The target is the divalent-cation tolerance protein CutA from the Microgenomates group.

Target sequence: MITGRRSVTMYYQVFVSAENQTQANDIVEVIVGKKLASGGMITHGPSRFWWKGKIASVDYYNISLFTIEKKYRDLENEVRRISPEEVSMIWRIPLDANPEFFKWIDQSLA

Starting minibinder sequence: GKEEIKKFLDDKLLAFRVAQIKATNPLYREAYELKFAAEKAKAEGGSDAEAKEKAYQDKLKEYEALNAKLDAIKDSMKAKVDYINALLDQ

Backbone model:
Amino acid sequence: MITGRRSVTMYYQVFVSAENQTQANDIVEVIVGKKLASGGMITHGPSRFWWKGKIASVDYYNISLFTIEKKYRDLENEVRRISPEEVSMIWRIPLDANPEFFKWIDQSLA
Amino acid sequence: GKEEIKKFLDDKLLAFRVAQIKATNPLYREAYELKFAAEKAKAEGGSDAEAKEKAYQDKLKEYEALNAKLDAIKDSMKAKVDYINALLDQ
């Protein structure tokens, strides 16, 4: 901790939905390219959701991104701009991690 | 400096990608709704399920065709950026 700092950096893992690999790749390309996240990982698999009165069975995509508090609103706004989904799933959880990981995030977003 | 020009070029490529995504999203969205309607008709035994599947496939092809044209433009832009970057590195 640096004496005299007026704020503490909050780190987040952000999750973003996608309907296919191309859409997921596009979102990661834009978000990471704009330095709204330090990196992104894509996973996918069999999923079931209530959708318009029925359970939809789909192969669905989840994008995991790493960012900081001051970038989050812009990250969310950009996803909402470029995602074609009627209901995009965008959420974050606090990230507690090793110092080297935090340093890499900070340096990547500088 | 060189790095400012390189950043400017990278930003332009990224702006084109954002514009491409936004231009194709309406066609993608229409295809998705047609897919949903086709799946619903099939599940409910509707006699129009095959027609709805064809409508979906036709719209998907429209999306893919526009996206392919825009990809070609993006590739051309990338080639020009790569050429300029090579000149800057001389």

None of these binders has been made or assayed, and all structures and effects on binding are predictions.

The first mutant changes R to M at position 29 and is predicted to bind far more weakly than the starting design, which serves as the baseline. From the binder's first helix, R29 forms a salt bridge with target E19, donates a hydrogen bond to the backbone of P84 and rests against E85. Methionine has neither the charge nor the donor groups for these loop residues, which may be why the mutant has no reliable binding pose.

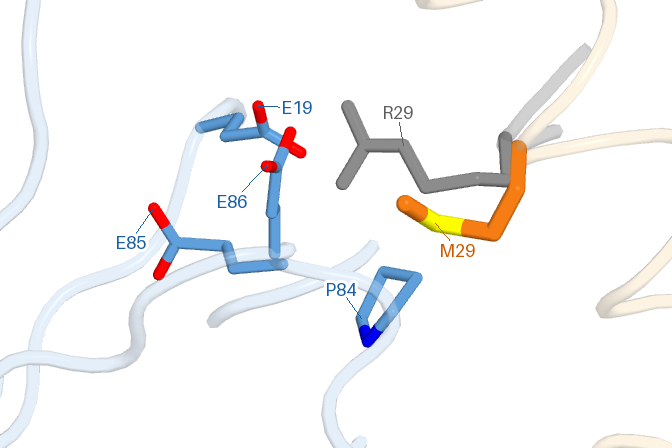
R to M at position 29, overlaid on the baseline pose, with the old side chain in gray, the new one in orange and target E19, P84, E85 and E86 in blue. Dashes in these pictures mark polar contacts in a single prediction; a bond that most other predictions lack is treated as absent in the text.

Changing E to M at position 44, further along the same helix, is predicted to be strongly deleterious. The baseline glutamate pairs with target K54, an attraction that an uncharged side chain cannot supply. Losing it may contribute, but the mutant's placement is too uncertain to establish the cause.

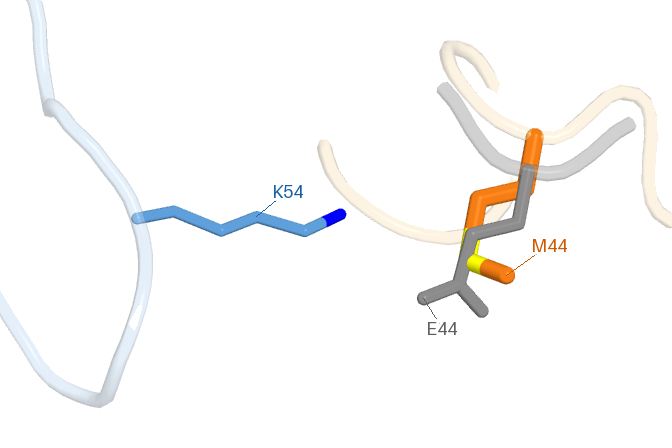
E to M at position 44, superimposed on the baseline pose beside target K54.

With R to Y at position 29, the design is far inferior by the score. Tyrosine can donate a hydrogen bond, but its rigid, neutral ring is probably a poor substitute for a flexible cation reaching both target E19 and the P84 backbone. No dependable complex emerges, and the arginine stays.

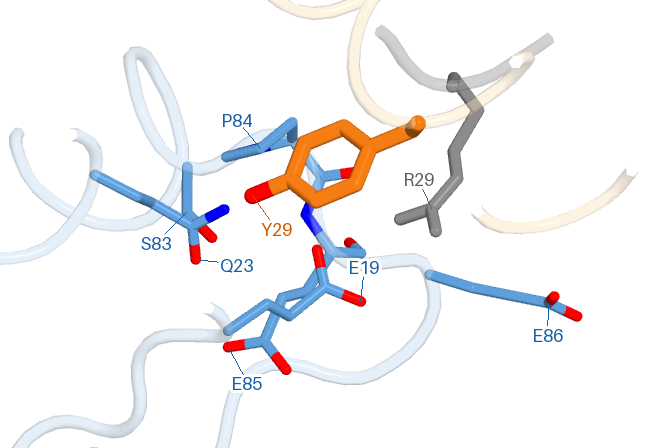
R to Y at position 29, laid onto the baseline pose near target E19, Q23 and S83 through E86.

Mutating K to Y at position 74, in the second helix, is predicted to be damaging. Binder K74 has no consistent partner on the target in the baseline, and the mutant cannot be placed with confidence, so the contacts do not explain the decline.

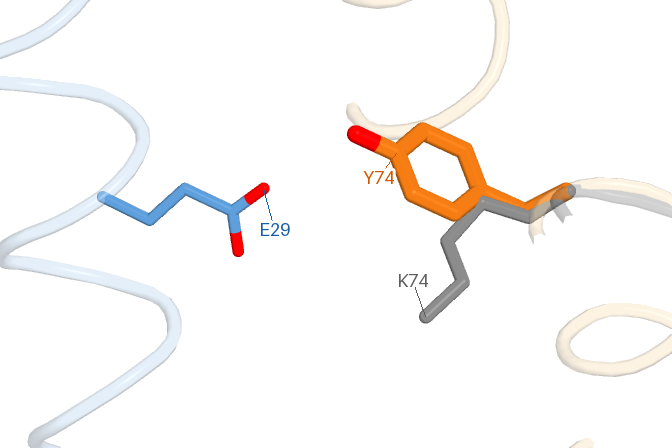
K to Y at position 74, overlaid on the baseline pose with target E29.

The mutant carrying V to N at position 18 is predicted to bind much worse. This first-helix valine sits against target V30 and I82, both hydrophobic. Asparagine is similar in size, but its amide would likely give up water there without gaining hydrogen bonds in return. The prediction yields no clear binding mode, and valine is retained.

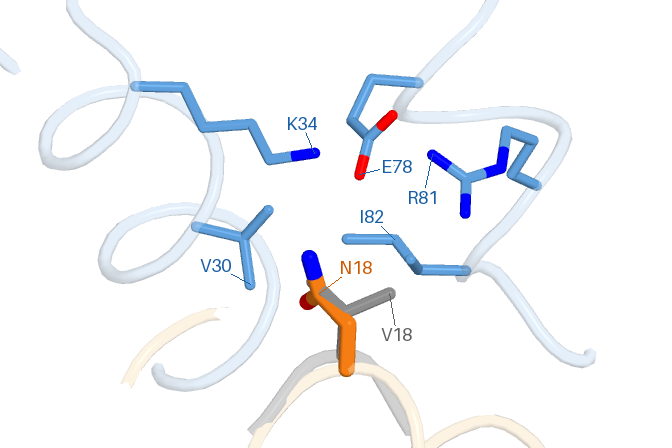
V to N at position 18, set on the baseline pose among target V30, K34, E78, R81 and I82.

A change of R to W at position 29 is predicted to be severely damaging, leaving the starting design as the baseline. Tryptophan offers a broad surface for packing, yet the binder has no trustworthy pose with it. Taken with methionine and tyrosine, this suggests that bulk cannot replace arginine's charge and hydrogen-bond geometry near the target's acidic E19, E85 and E86.

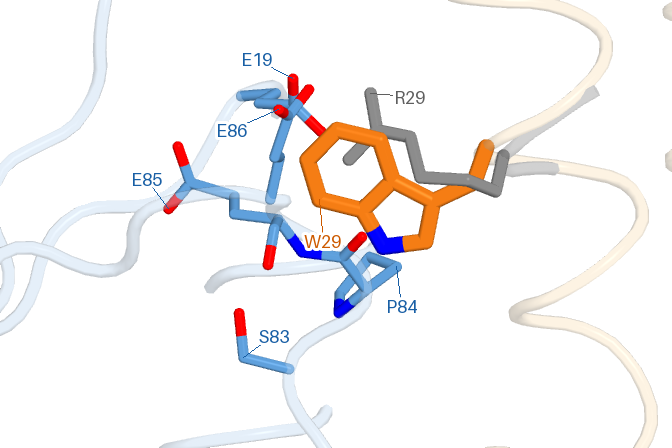
R to W at position 29, superimposed on the baseline pose with target E19 and S83 through E86.

Changing N to Y at position 67 is predicted to be beneficial. The asparagine, on the second helix, makes no lasting contact, whereas tyrosine lies against target T22 and D26 and hydrogen-bonds to D26. Its longer side chain appears to span the gap to this target helix, supplying both a packing surface and a polar tip. Elsewhere, binder Y28 gains a hydrogen bond to target Q23, while binder E44 loses its salt bridge to target K54. This mutant becomes the baseline.

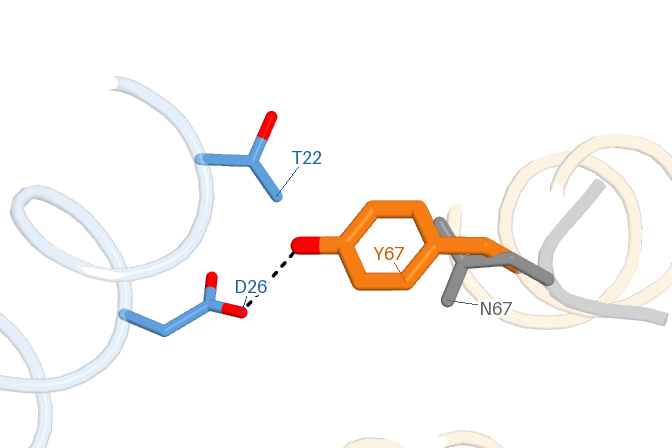
N to Y at position 67, shown with target T22 and D26.

On that background, N to Y at position 25 is predicted to bind far more weakly. Binder N25, in the first helix, hydrogen-bonds to the backbone of target I82 and touches P84, where a target helix gives way to a loop. An aromatic ring may be too bulky so close to the main chain, although the mutant's pose is too doubtful to confirm crowding. The mutation is dropped.

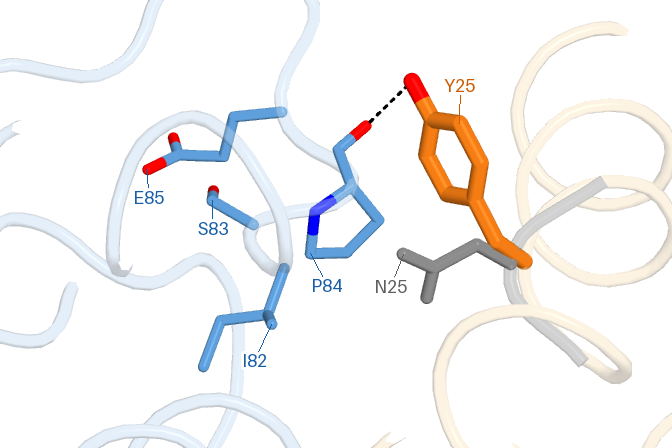
N to Y at position 25, beside target I82, S83, P84 and E85.

The mutation Y to L at position 63 gives a design far inferior by the score, with no well-defined placement on the target. Binder Y63 only grazes target T22, which is too little to account for so large an effect. The ring might instead support the second helix within the binder's own fold, and it is kept.

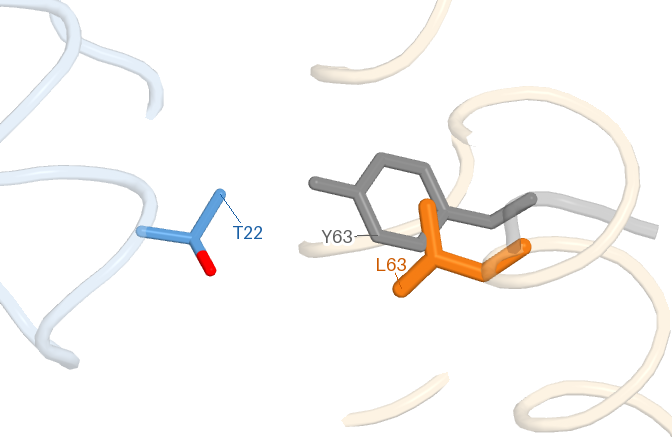
Y to L at position 63, next to target T22.

With R to K at position 17, the binder is predicted to bind more tightly. The first-helix arginine forms salt bridges with target D26 and E29 and leans on E29. Lysine lies against both and bridges to D26, while binder K74 picks up a salt bridge to E29. Sharing these acids between two lysines may suit their spacing better. The gain comes even though binder R29 loses its bridge to target E19, so that pairing alone probably does not explain the value of R29. K17 joins Y67 in the baseline.

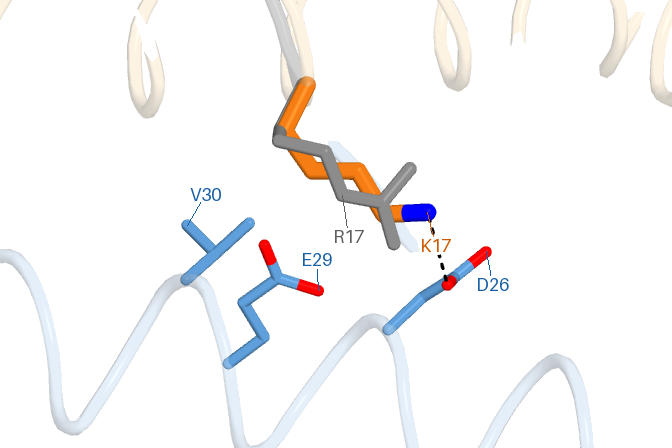
R to K at position 17, with target D26, E29 and V30.

Mutating K to L at position 22, also in the first helix, is predicted to be advantageous. The lysine puts a positive charge close to target R81, whereas leucine is neutral and only brushes R81 and I82. With so little new packing, relief of repulsion is the likelier explanation. Binder R29 regains its salt bridge with target E19, and binder F36 loses contact with target K52. The baseline now carries K17, L22 and Y67.

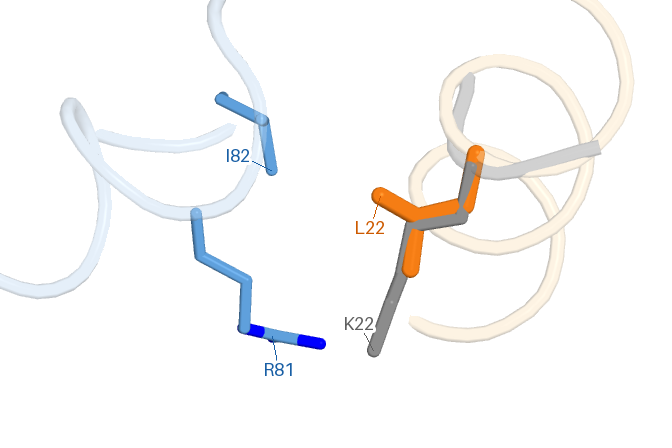
K to L at position 22, near target R81 and I82.

The mutant with Y to T at position 67 is predicted to bind worse and is set aside. Threonine keeps neither the packing against target T22 and D26 nor the hydrogen bond to D26, and the bridge from binder R29 to target E19 also goes. Like asparagine before it, threonine seems too short: a polar group is likely to help here only if it can reach the target.

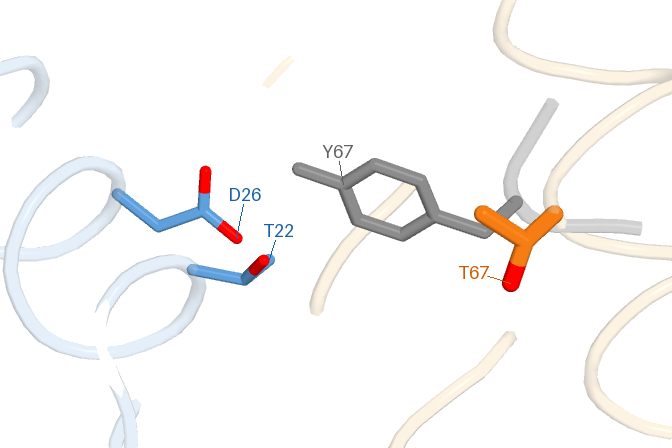
Y to T at position 67, opposite target T22 and D26.

A change of L to T at position 14 is predicted to be neutral. Either side chain rests against target G33 and K34 from the first helix, suggesting that this spot does not require a large hydrophobic residue. Binder K17 adds contact with target V30, while binder R29 loses its bridge to target E19. The baseline keeps leucine.

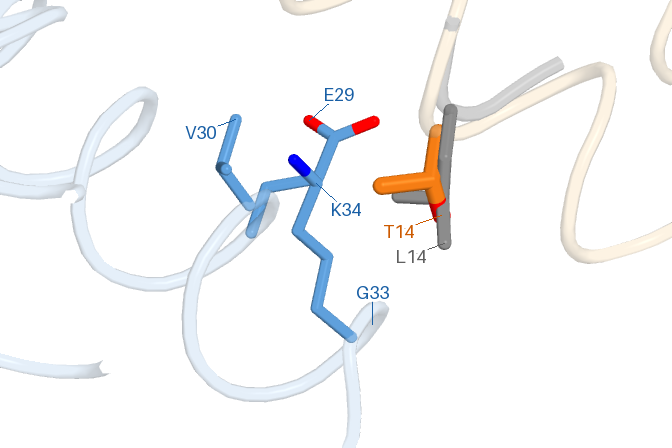
L to T at position 14, with target E29, V30, G33 and K34.

The charge reversal K to E at position 74 is predicted to be tolerated, ranking about level with the baseline. It replaces a salt bridge to target E29 with two neighboring negative charges, and binder K17 no longer packs against target D26. These contacts would suggest a penalty and do not explain the result, though exposure to water may soften both attraction and repulsion here. Lysine remains in the baseline.

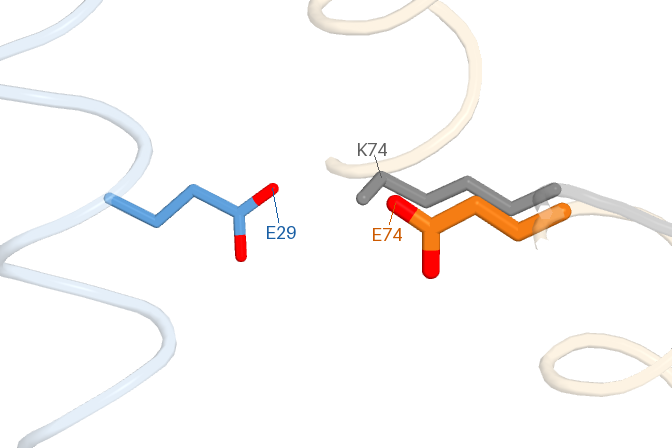
K to E at position 74, beside target E29.

Changing V to K at position 18 is predicted to be highly deleterious and is not carried forward. In the current baseline the valine contacts target V30, while the lysine mutant has no convincing bound arrangement. Placing a charge against that nonpolar surface is probably costly, in line with the result for asparagine at the same position.

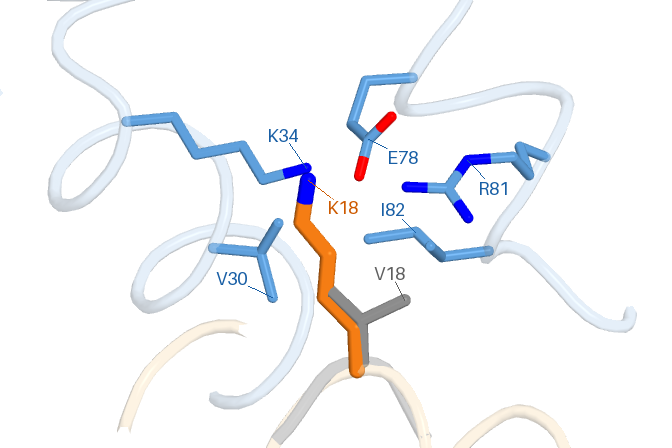
V to K at position 18, overlaid on the baseline pose with target V30, K34, E78, R81 and I82.

With N to M at position 25, the design is predicted to bind about as well as the baseline. Methionine gives up the hydrogen bond to the target backbone but packs against I82 and P84. Binder L22 and F36 gain packing with target R81 and K52 respectively, and binder R29 loses its bridge to target E19. Nonpolar contact apparently compensates, and a flexible chain may fit where tyrosine's ring does not. With no net gain, asparagine stays.

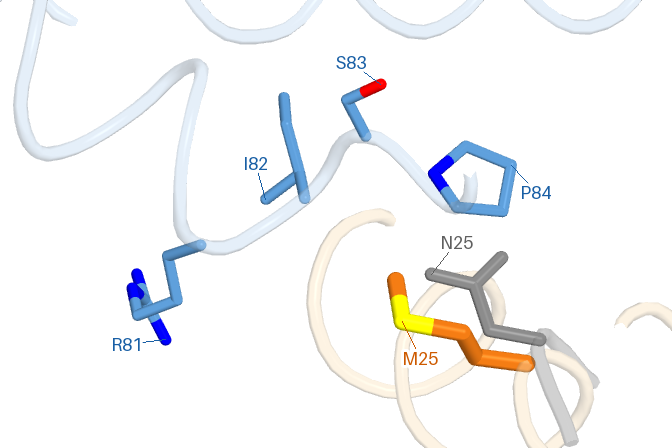
N to M at position 25, alongside target R81, I82, S83 and P84.

The mutant carrying Y to N at position 28 is inferior by the score. This first-helix tyrosine hydrogen-bonds to target E19 and Q23 and lies against E19 and P84, and asparagine preserves only the P84 contact. It is presumably too short to link these parts of the target. Binder R29 also loses its bridge to E19, and new contacts from binder Y32 to target E19 and binder F36 to target W51 do not appear to make up the difference.

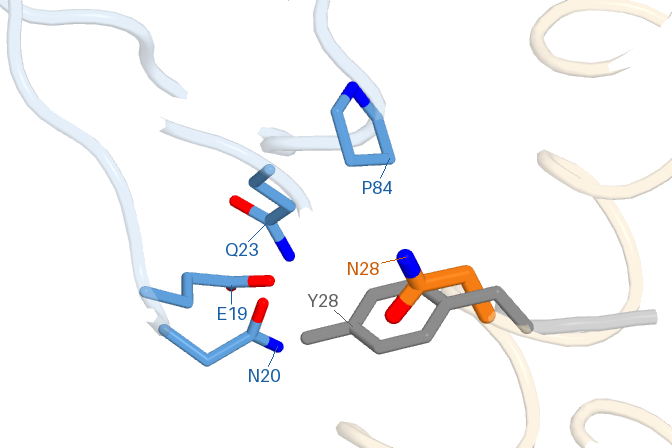
Y to N at position 28, with target E19, N20, Q23 and P84.

The best design of the series combines R to K at position 17, K to L at position 22 and N to Y at position 67. It is predicted to bind far better than the starting design, and its interface is modelled with confidence.

Final sequence: GKEEIKKFLDDKLLAFKVAQILATNPLYREAYELKFAAEKAKAEGGSDAEAKEKAYQDKLKEYEALYAKLDAIKDSMKAKVDYINALLDQ

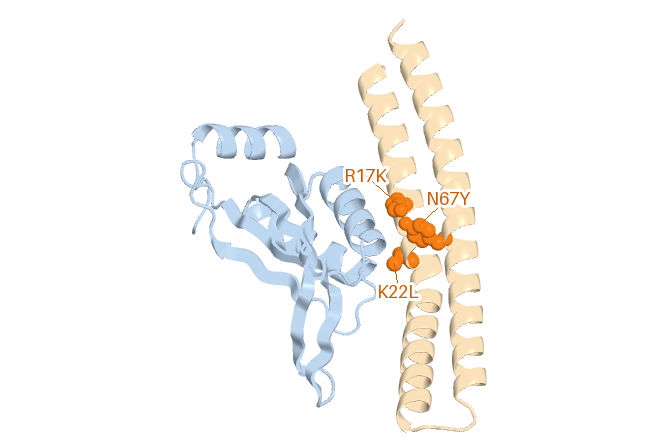
The whole final complex, with the target in pale blue, the binder in pale orange and the mutated side chains K17, L22 and Y67 as orange spheres.

Against this target, the predictions favor a first helix that matches hydrophobic patches with nonpolar side chains and acidic ones with donors or positive charge. Binder V18 covers target V30, and both the polar and the charged replacement are predicted to be very damaging. Binder I21, which was not varied, packs against target D26 and I82. Near target E19 and P84, the preference is for tyrosine at position 28 and arginine at 29, where methionine and the aromatics tried all rank far lower. Position 25 accepts asparagine or methionine but disfavors tyrosine. Lysine outranks arginine at 17, facing target D26 and E29, and leucine outranks lysine at 22, where positive charge near target R81 seems best avoided.

On the second helix, the predictions favor a tyrosine at position 67, long enough to reach target T22 and D26, over short polar residues. They also support keeping binder Y63 and E44, although neither makes a steady contact in the final complex and E44 was varied only in the starting design. There is more freedom at position 14, which tolerates threonine, and at 74, which tolerates glutamate even though tyrosine ranks lower on the starting background. A modelled salt bridge is therefore an uncertain guide to a residue's value, and the firmer preferences are for V18, Y28, R29 and Y67 on the binder.